# A nanobody against a secreted protein, step by step

The target is a secreted protein, or possibly one domain of it.

Target sequence: MNKLLLSACALFAALAVHAPSPATAPAAADKAPAKAQAAKPAKADDRQLIQSAERAAPRQVAQGATVVAVEADGKMRTLRQGKNGFTCMPDNPATPGPDPMCMDKAAMEWAQAWMEKKPPPAGKVGFMYMLEGGTDASNTDPHAQKPTADNNWVKTGPHVMIVGAEPSFYEMYPKDAKPDTRVPYVMWPGTPYQHLMIPVR

Starting nanobody, numbered sequentially along the chain: QVQLVESGGGLVQAGDSLRLSCAASGRFFGIVAMGWFRQAPGKERERVASISLSSGSTDYADSVKGRFTISRDNAKRTLYLQMNTLKPEDTAVYYCAAFSFFGTKYWGQGTQVTVSS

All structures here are computed, and every shift in binding is a prediction, not a measurement.

## The CDR2 and CDR1 loops

What does Ser55→Phe do in the binder's CDR2? The starting design has no reliable pose, so the serine has no known partners. The result is a predicted gain, and this design becomes the parent, the best so far, on which the next change is made. Phe55 rests against the target's Leu49, Ala69, Val70, Glu71, Arg77 and Leu79. The ring probably anchors the loop by covering greasy surface that serine is too small to reach.

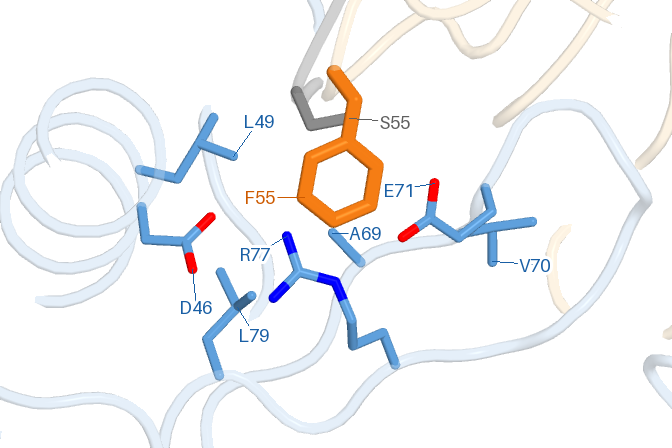
Ser55→Phe near the target's Leu49, Ala69, Val70 and Leu79, with the old side chain gray, the new one orange and target residues blue. Dashes in these pictures mark polar contacts in a single prediction; only those that persist from model to model count as bonds in the text.

What happens when Phe28→Trp, Ile51→Leu and Ser57→Asn come together? Phe28, in CDR1, lies on the target's Ala94 and Thr95. In CDR2, Ile51 grazes the target's Ala72, and Ser57 grazes Glu71 and Ala72. Predicted binding is stronger, and all three are kept. Trp28 and Leu51 retain the old partners, while Asn57 hydrogen-bonds to Glu71. The pose moves, and the backbone of the binder's Phe102 gains a hydrogen bond to the target's Gln112. No single change can take the credit.

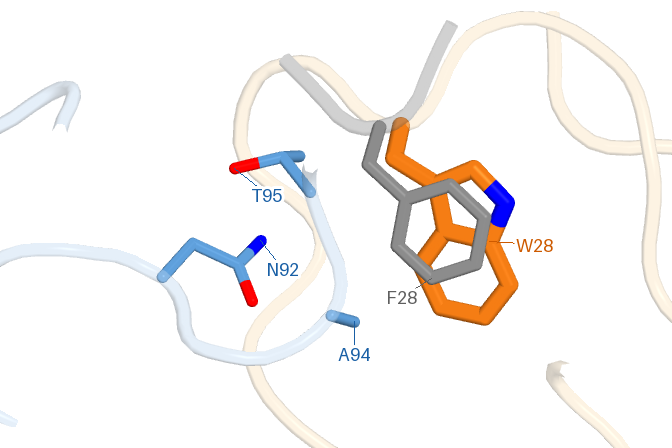
Phe28→Trp beside the target's Asn92, Ala94 and Thr95.

CDR1's Val32 leans on the target's Val70, so what comes of Val32→Ala? The design is predicted to bind more tightly and becomes the parent. Ala32 still touches Val70, and the binder resettles, bringing its Ser54 against the target's Leu49. The smaller side chain may allow a closer fit. Asn57 loses its hydrogen bond, which suggests that bond is dispensable.

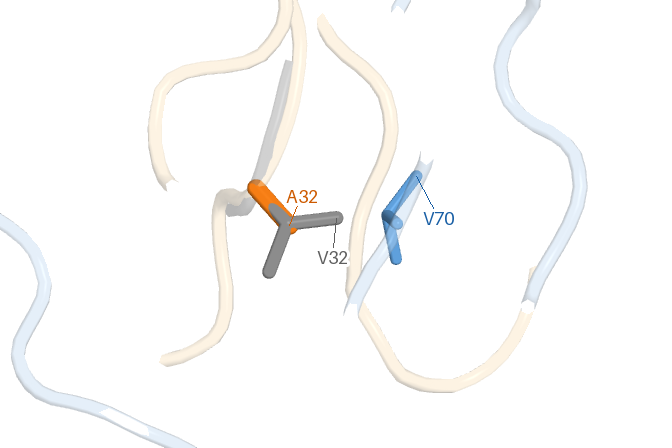
Val32→Ala by the target's Val70, with the old binder laid onto the new pose.

## CDR3 and the strand residues around Val70

How does Phe101→Leu fare in CDR3, where the ring contacts the target's Val68, Val70 and Met89? It brings a predicted loss, so the parent stays. Of those partners, Leu101 reaches only Met89. The binder's Phe29 also slips off the target's Met115, and Ser54 off Leu49. Reduced packing may contribute, though contacts alone do not establish the cause.

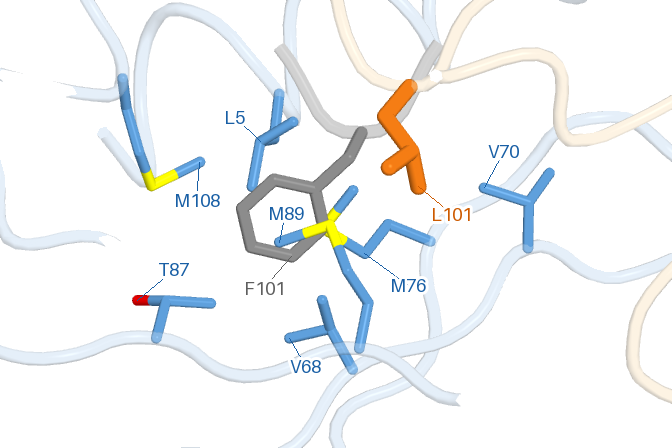
Phe101→Leu among the target's Val68, Val70 and Met89.

The next step combines Leu51→Phe, Ser52→Asn and Tyr106→Pro. Leu51 brushes the target's Ala72, Ser52 hydrogen-bonds to the backbone of Val70 while touching Glu71 and Ala72, and CDR3's Tyr106 lies on the target's Met115. What is the combined effect? Predicted binding is far weaker, and the changes are dropped. No reliable pose remains. Crowding in CDR2 or a proline bending CDR3 could be responsible, but this step cannot separate them.

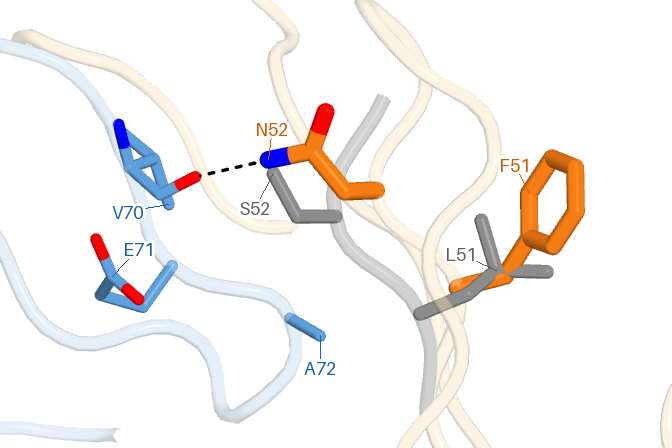
Ser52→Asn and Leu51→Phe near the target's Val70, Glu71 and Ala72.

What about three aromatic rings, through Gly30→Phe, Ser52→Tyr and Thr58→Phe? Gly30 in CDR1 has no lasting contact, Ser52 holds the backbone of the target's Val70, and Thr58 in CDR2 just reaches Ala72. The design is predicted to bind far worse and is set aside. Again there is no dependable pose. Tyrosine probably cannot fit where serine does, although either phenylalanine could also interfere.

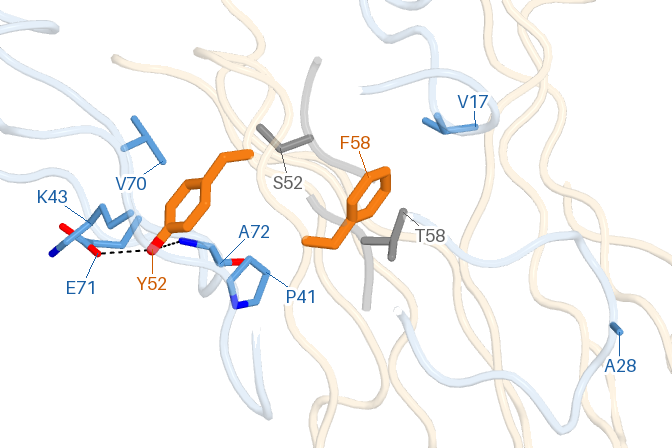
Ser52→Tyr and Thr58→Phe with the target's Val70, Glu71 and Ala72.

## Where CDR1 and CDR2 meet the target

Where do Phe29→Ile, Ile31→Thr and Phe55→Gly lead? Phe29 nestles among the target's Met101, Trp114, Met115 and Met128, the backbone of Ile31 hydrogen-bonds to the target's Asn92, and Phe55 covers the patch around Leu49. They give a large predicted loss and are discarded. The model finds no convincing placement. Removing two well-packed rings at once is a plausible cause, but no change is isolated.

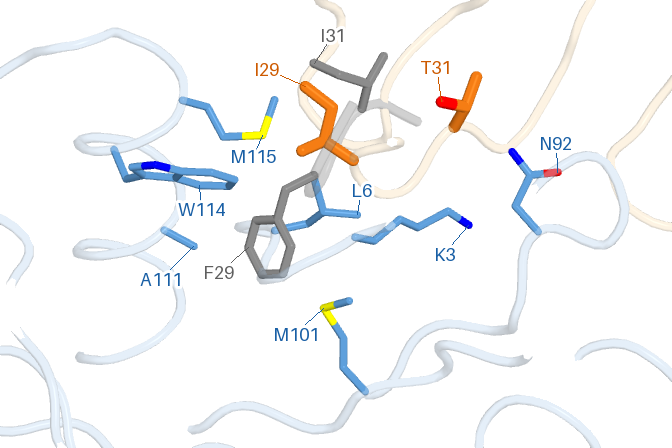
Phe29→Ile and Ile31→Thr near the target's Asn92, Met101, Trp114 and Met115.

What does one added hydroxyl do, in Phe55→Tyr, on that patch between the target's Leu49, Val70 and Leu79? Predicted binding is about the same, and the parent keeps phenylalanine. Tyr55 hydrogen-bonds to the target's Asp46 and Arg77 and touches Asp45, Leu49, Ala69 and Glu71, but leaves Val70 and Leu79. The new polar bonds seem to offset the lost greasy contact.

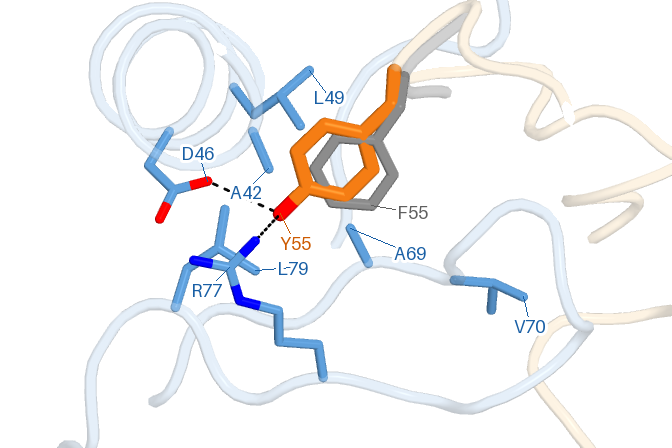
Phe55→Tyr with the target's Asp46, Leu49, Val70, Arg77 and Leu79.

Ser50 in CDR2 hydrogen-bonds to the backbone of the target's Ala72. What follows from Ser50→Val? The design is predicted to bind far more weakly, so serine stays. Val50 presses on Ala72 but has no hydroxyl to offer, and the binder's Ser54 leaves the target's Leu49 as the pose shifts. Nonpolar contact is apparently a poor substitute for this bond.

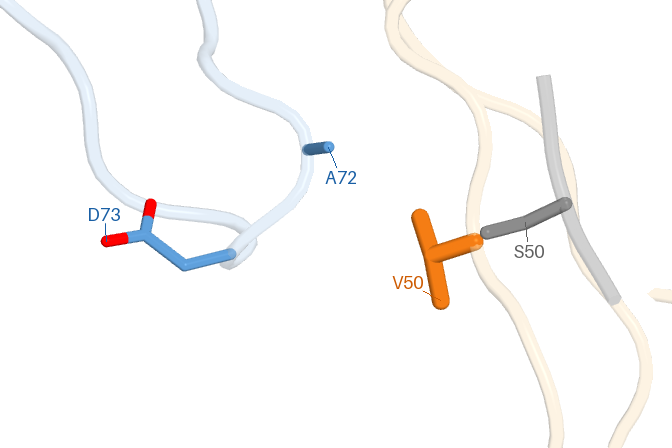
Ser50→Val beside the target's Ala72 and Asp73.

## Polar side chains across the three loops

How does a polar residue do in place of the ring that touches the target's Val68, Val70 and Met89? With Phe101→Asn, predicted binding is essentially unchanged, and the parent stands. Like leucine, Asn101 keeps only Met89. The binder's Phe29 trades the target's Met115 for Met130, while Trp28 leaves Thr95 and Ser54 leaves Leu49. The contacts do not explain why asparagine is tolerated when leucine is not, but the ring is evidently not essential.

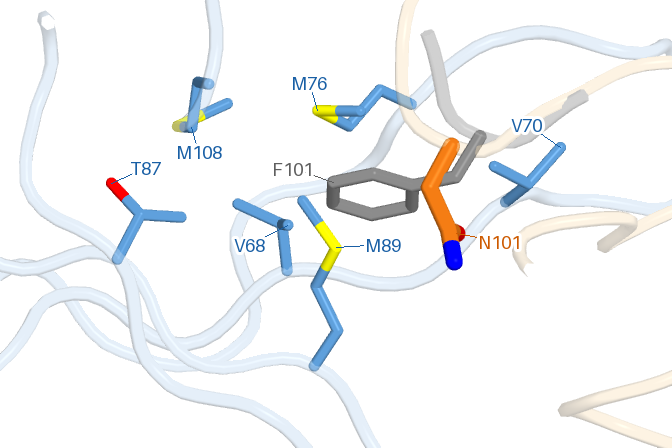
Phe101→Asn among the target's Val68, Val70 and Met89.

What does Ser52→Asn do alone, at the serine that bonds to the target's Val70 backbone and touches Glu71 and Ala72? It causes a large predicted loss and is rejected. With no reliable pose left, this change would suffice to explain the earlier triple that contained it. Asparagine and tyrosine can both form hydrogen bonds, so the site probably demands serine's size and geometry.

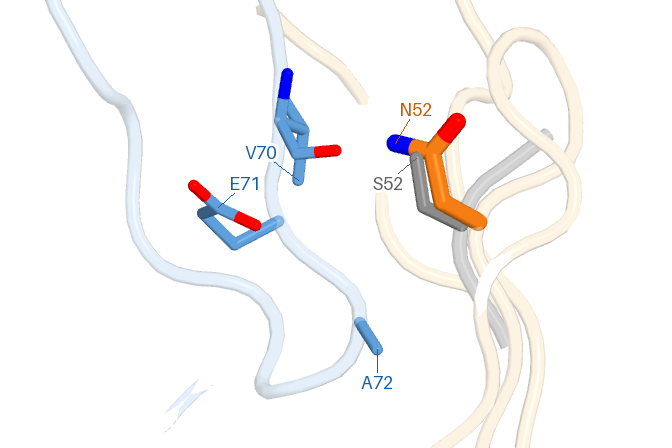
Ser52→Asn by the target's Val70, Glu71 and Ala72, with the variant laid onto the earlier design's pose.

Phe29→Asp puts a charge where the ring meets the target's Met101, Trp114, Met115 and Met128. How does the design respond? It is predicted to bind worse, and phenylalanine remains. Asp29 keeps Trp114 and hydrogen-bonds to the target's Thr135, but loses the methionines and sits near the target's like-charged Asp99. The binder's Phe102 also loses its bond to Gln112. Lost hydrophobic packing and repulsion probably both count.

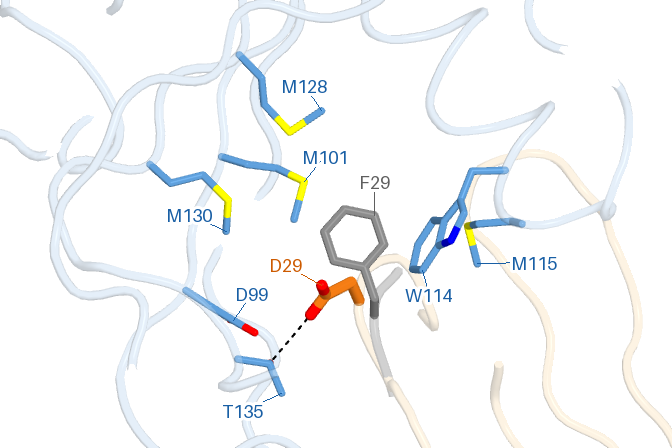
Phe29→Asp with the target's Asp99, Met101, Trp114, Met115, Met128 and Thr135.

## Around the target's Gly74, Gln145 and Ala72

The binder's Phe99, in CDR3, makes no consistent contact with the target. What comes of Phe99→Leu? There is a predicted gain, and this design is the new parent. Leu99 meets the target's Gly74, and in the adjusted pose the binder's Phe29 adds Met130 while its Thr104 reaches Met115. Shedding the ring may let neighboring residues seat more fully.

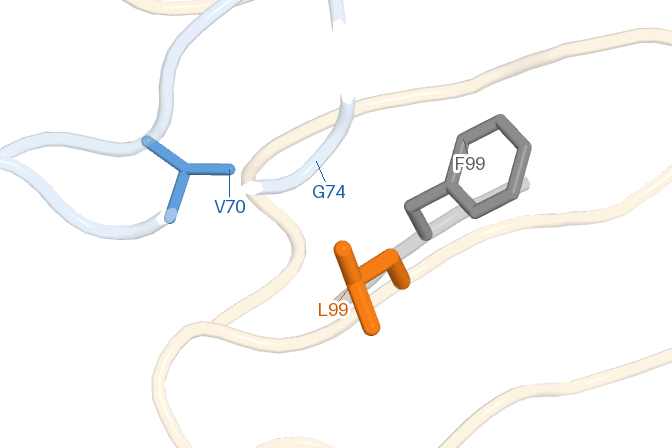
Phe99→Leu near the target's Val70 and Gly74.

What is the effect of Gly26→Arg in CDR1, where glycine only skims the target's Gln145? Predicted binding holds about level, so the change is not carried forward. Arg26 forms a salt bridge with the target's Asp136 and lies against Pro147 and Trp153. The cost of stripping water from the charges and restraining a long side chain may cancel the benefit.

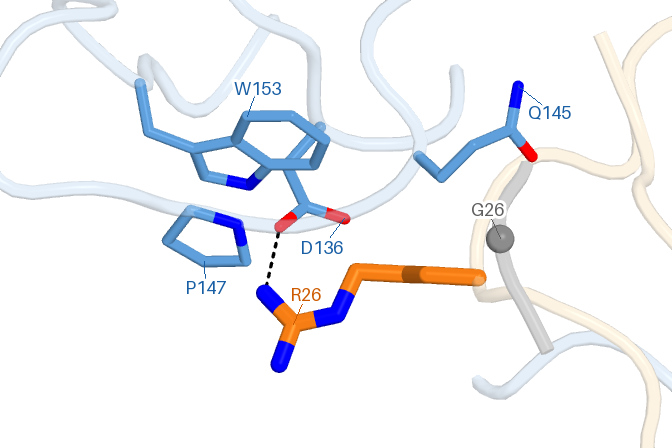
Gly26→Arg with the target's Asp136, Gln145, Pro147 and Trp153.

And Ser50→Asn, which puts an amide in place of the hydroxyl bonded to the target's Ala72 backbone? Predicted binding is weaker, and the parent is retained. Asn50 only grazes Ala72, and a new hydrogen bond from the binder's Asn74 to the target's Pro93 backbone does not make up the difference. Both valine and asparagine lose serine's bond, which points to its importance.

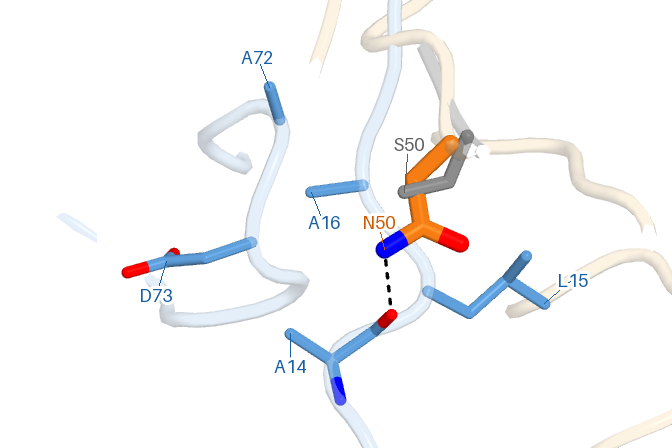
Ser50→Asn by the target's Ala72 and Asp73, with the old binder laid onto the new pose.

## What this target wants

The best design overall carries Phe28→Trp, Val32→Ala, Ile51→Leu, Ser55→Phe, Ser57→Asn and Phe99→Leu. It is predicted to bind far better than the start, with a confidently modelled interface.

Final nanobody: QVQLVESGGGLVQAGDSLRLSCAASGRWFGIAAMGWFRQAPGKERERVASLSLSFGNTDYADSVKGRFTISRDNAKRTLYLQMNTLKPEDTAVYYCAALSFFGTKYWGQGTQVTVSS

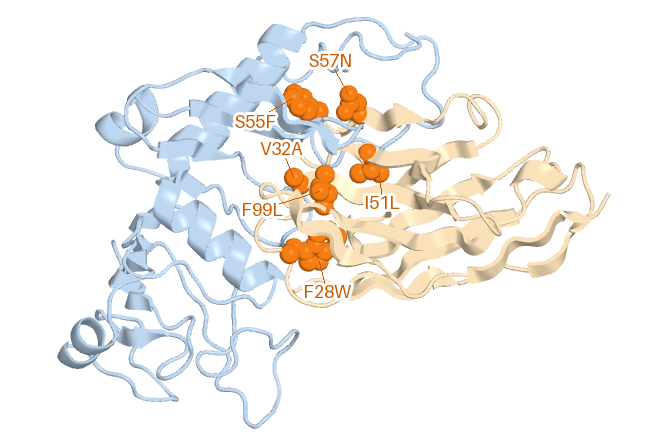
The final complex, with the target pale blue, the binder pale orange and side chains that differ from the start as orange spheres.

The predictions favor rings on two hydrophobic patches: Phe or Tyr at binder position 55, over the target's Leu49 and Ala69, and Phe29 among the target's Trp114 and nearby methionines. They also favor the small hydroxyls of the binder's Ser50 and Ser52, which bond to the target's backbone at Ala72 and Val70. Alanine is preferred to valine at binder position 32, and leucine to phenylalanine at 99.

In CDR3, Phe101 covers the target's Val68, Val70 and Met89, though asparagine does about as well there. Phe102 lies along the target's helix from Met108 to Met115, and CDR1's Arg27 spans the target's Trp114 and Trp153, but neither is varied in these steps.

The predictions argue against larger side chains at binder positions 50 and 52, a negative charge at 29 and leucine at 101. Extra polar bonds from positions 26 and 55 bring no clear predicted gain.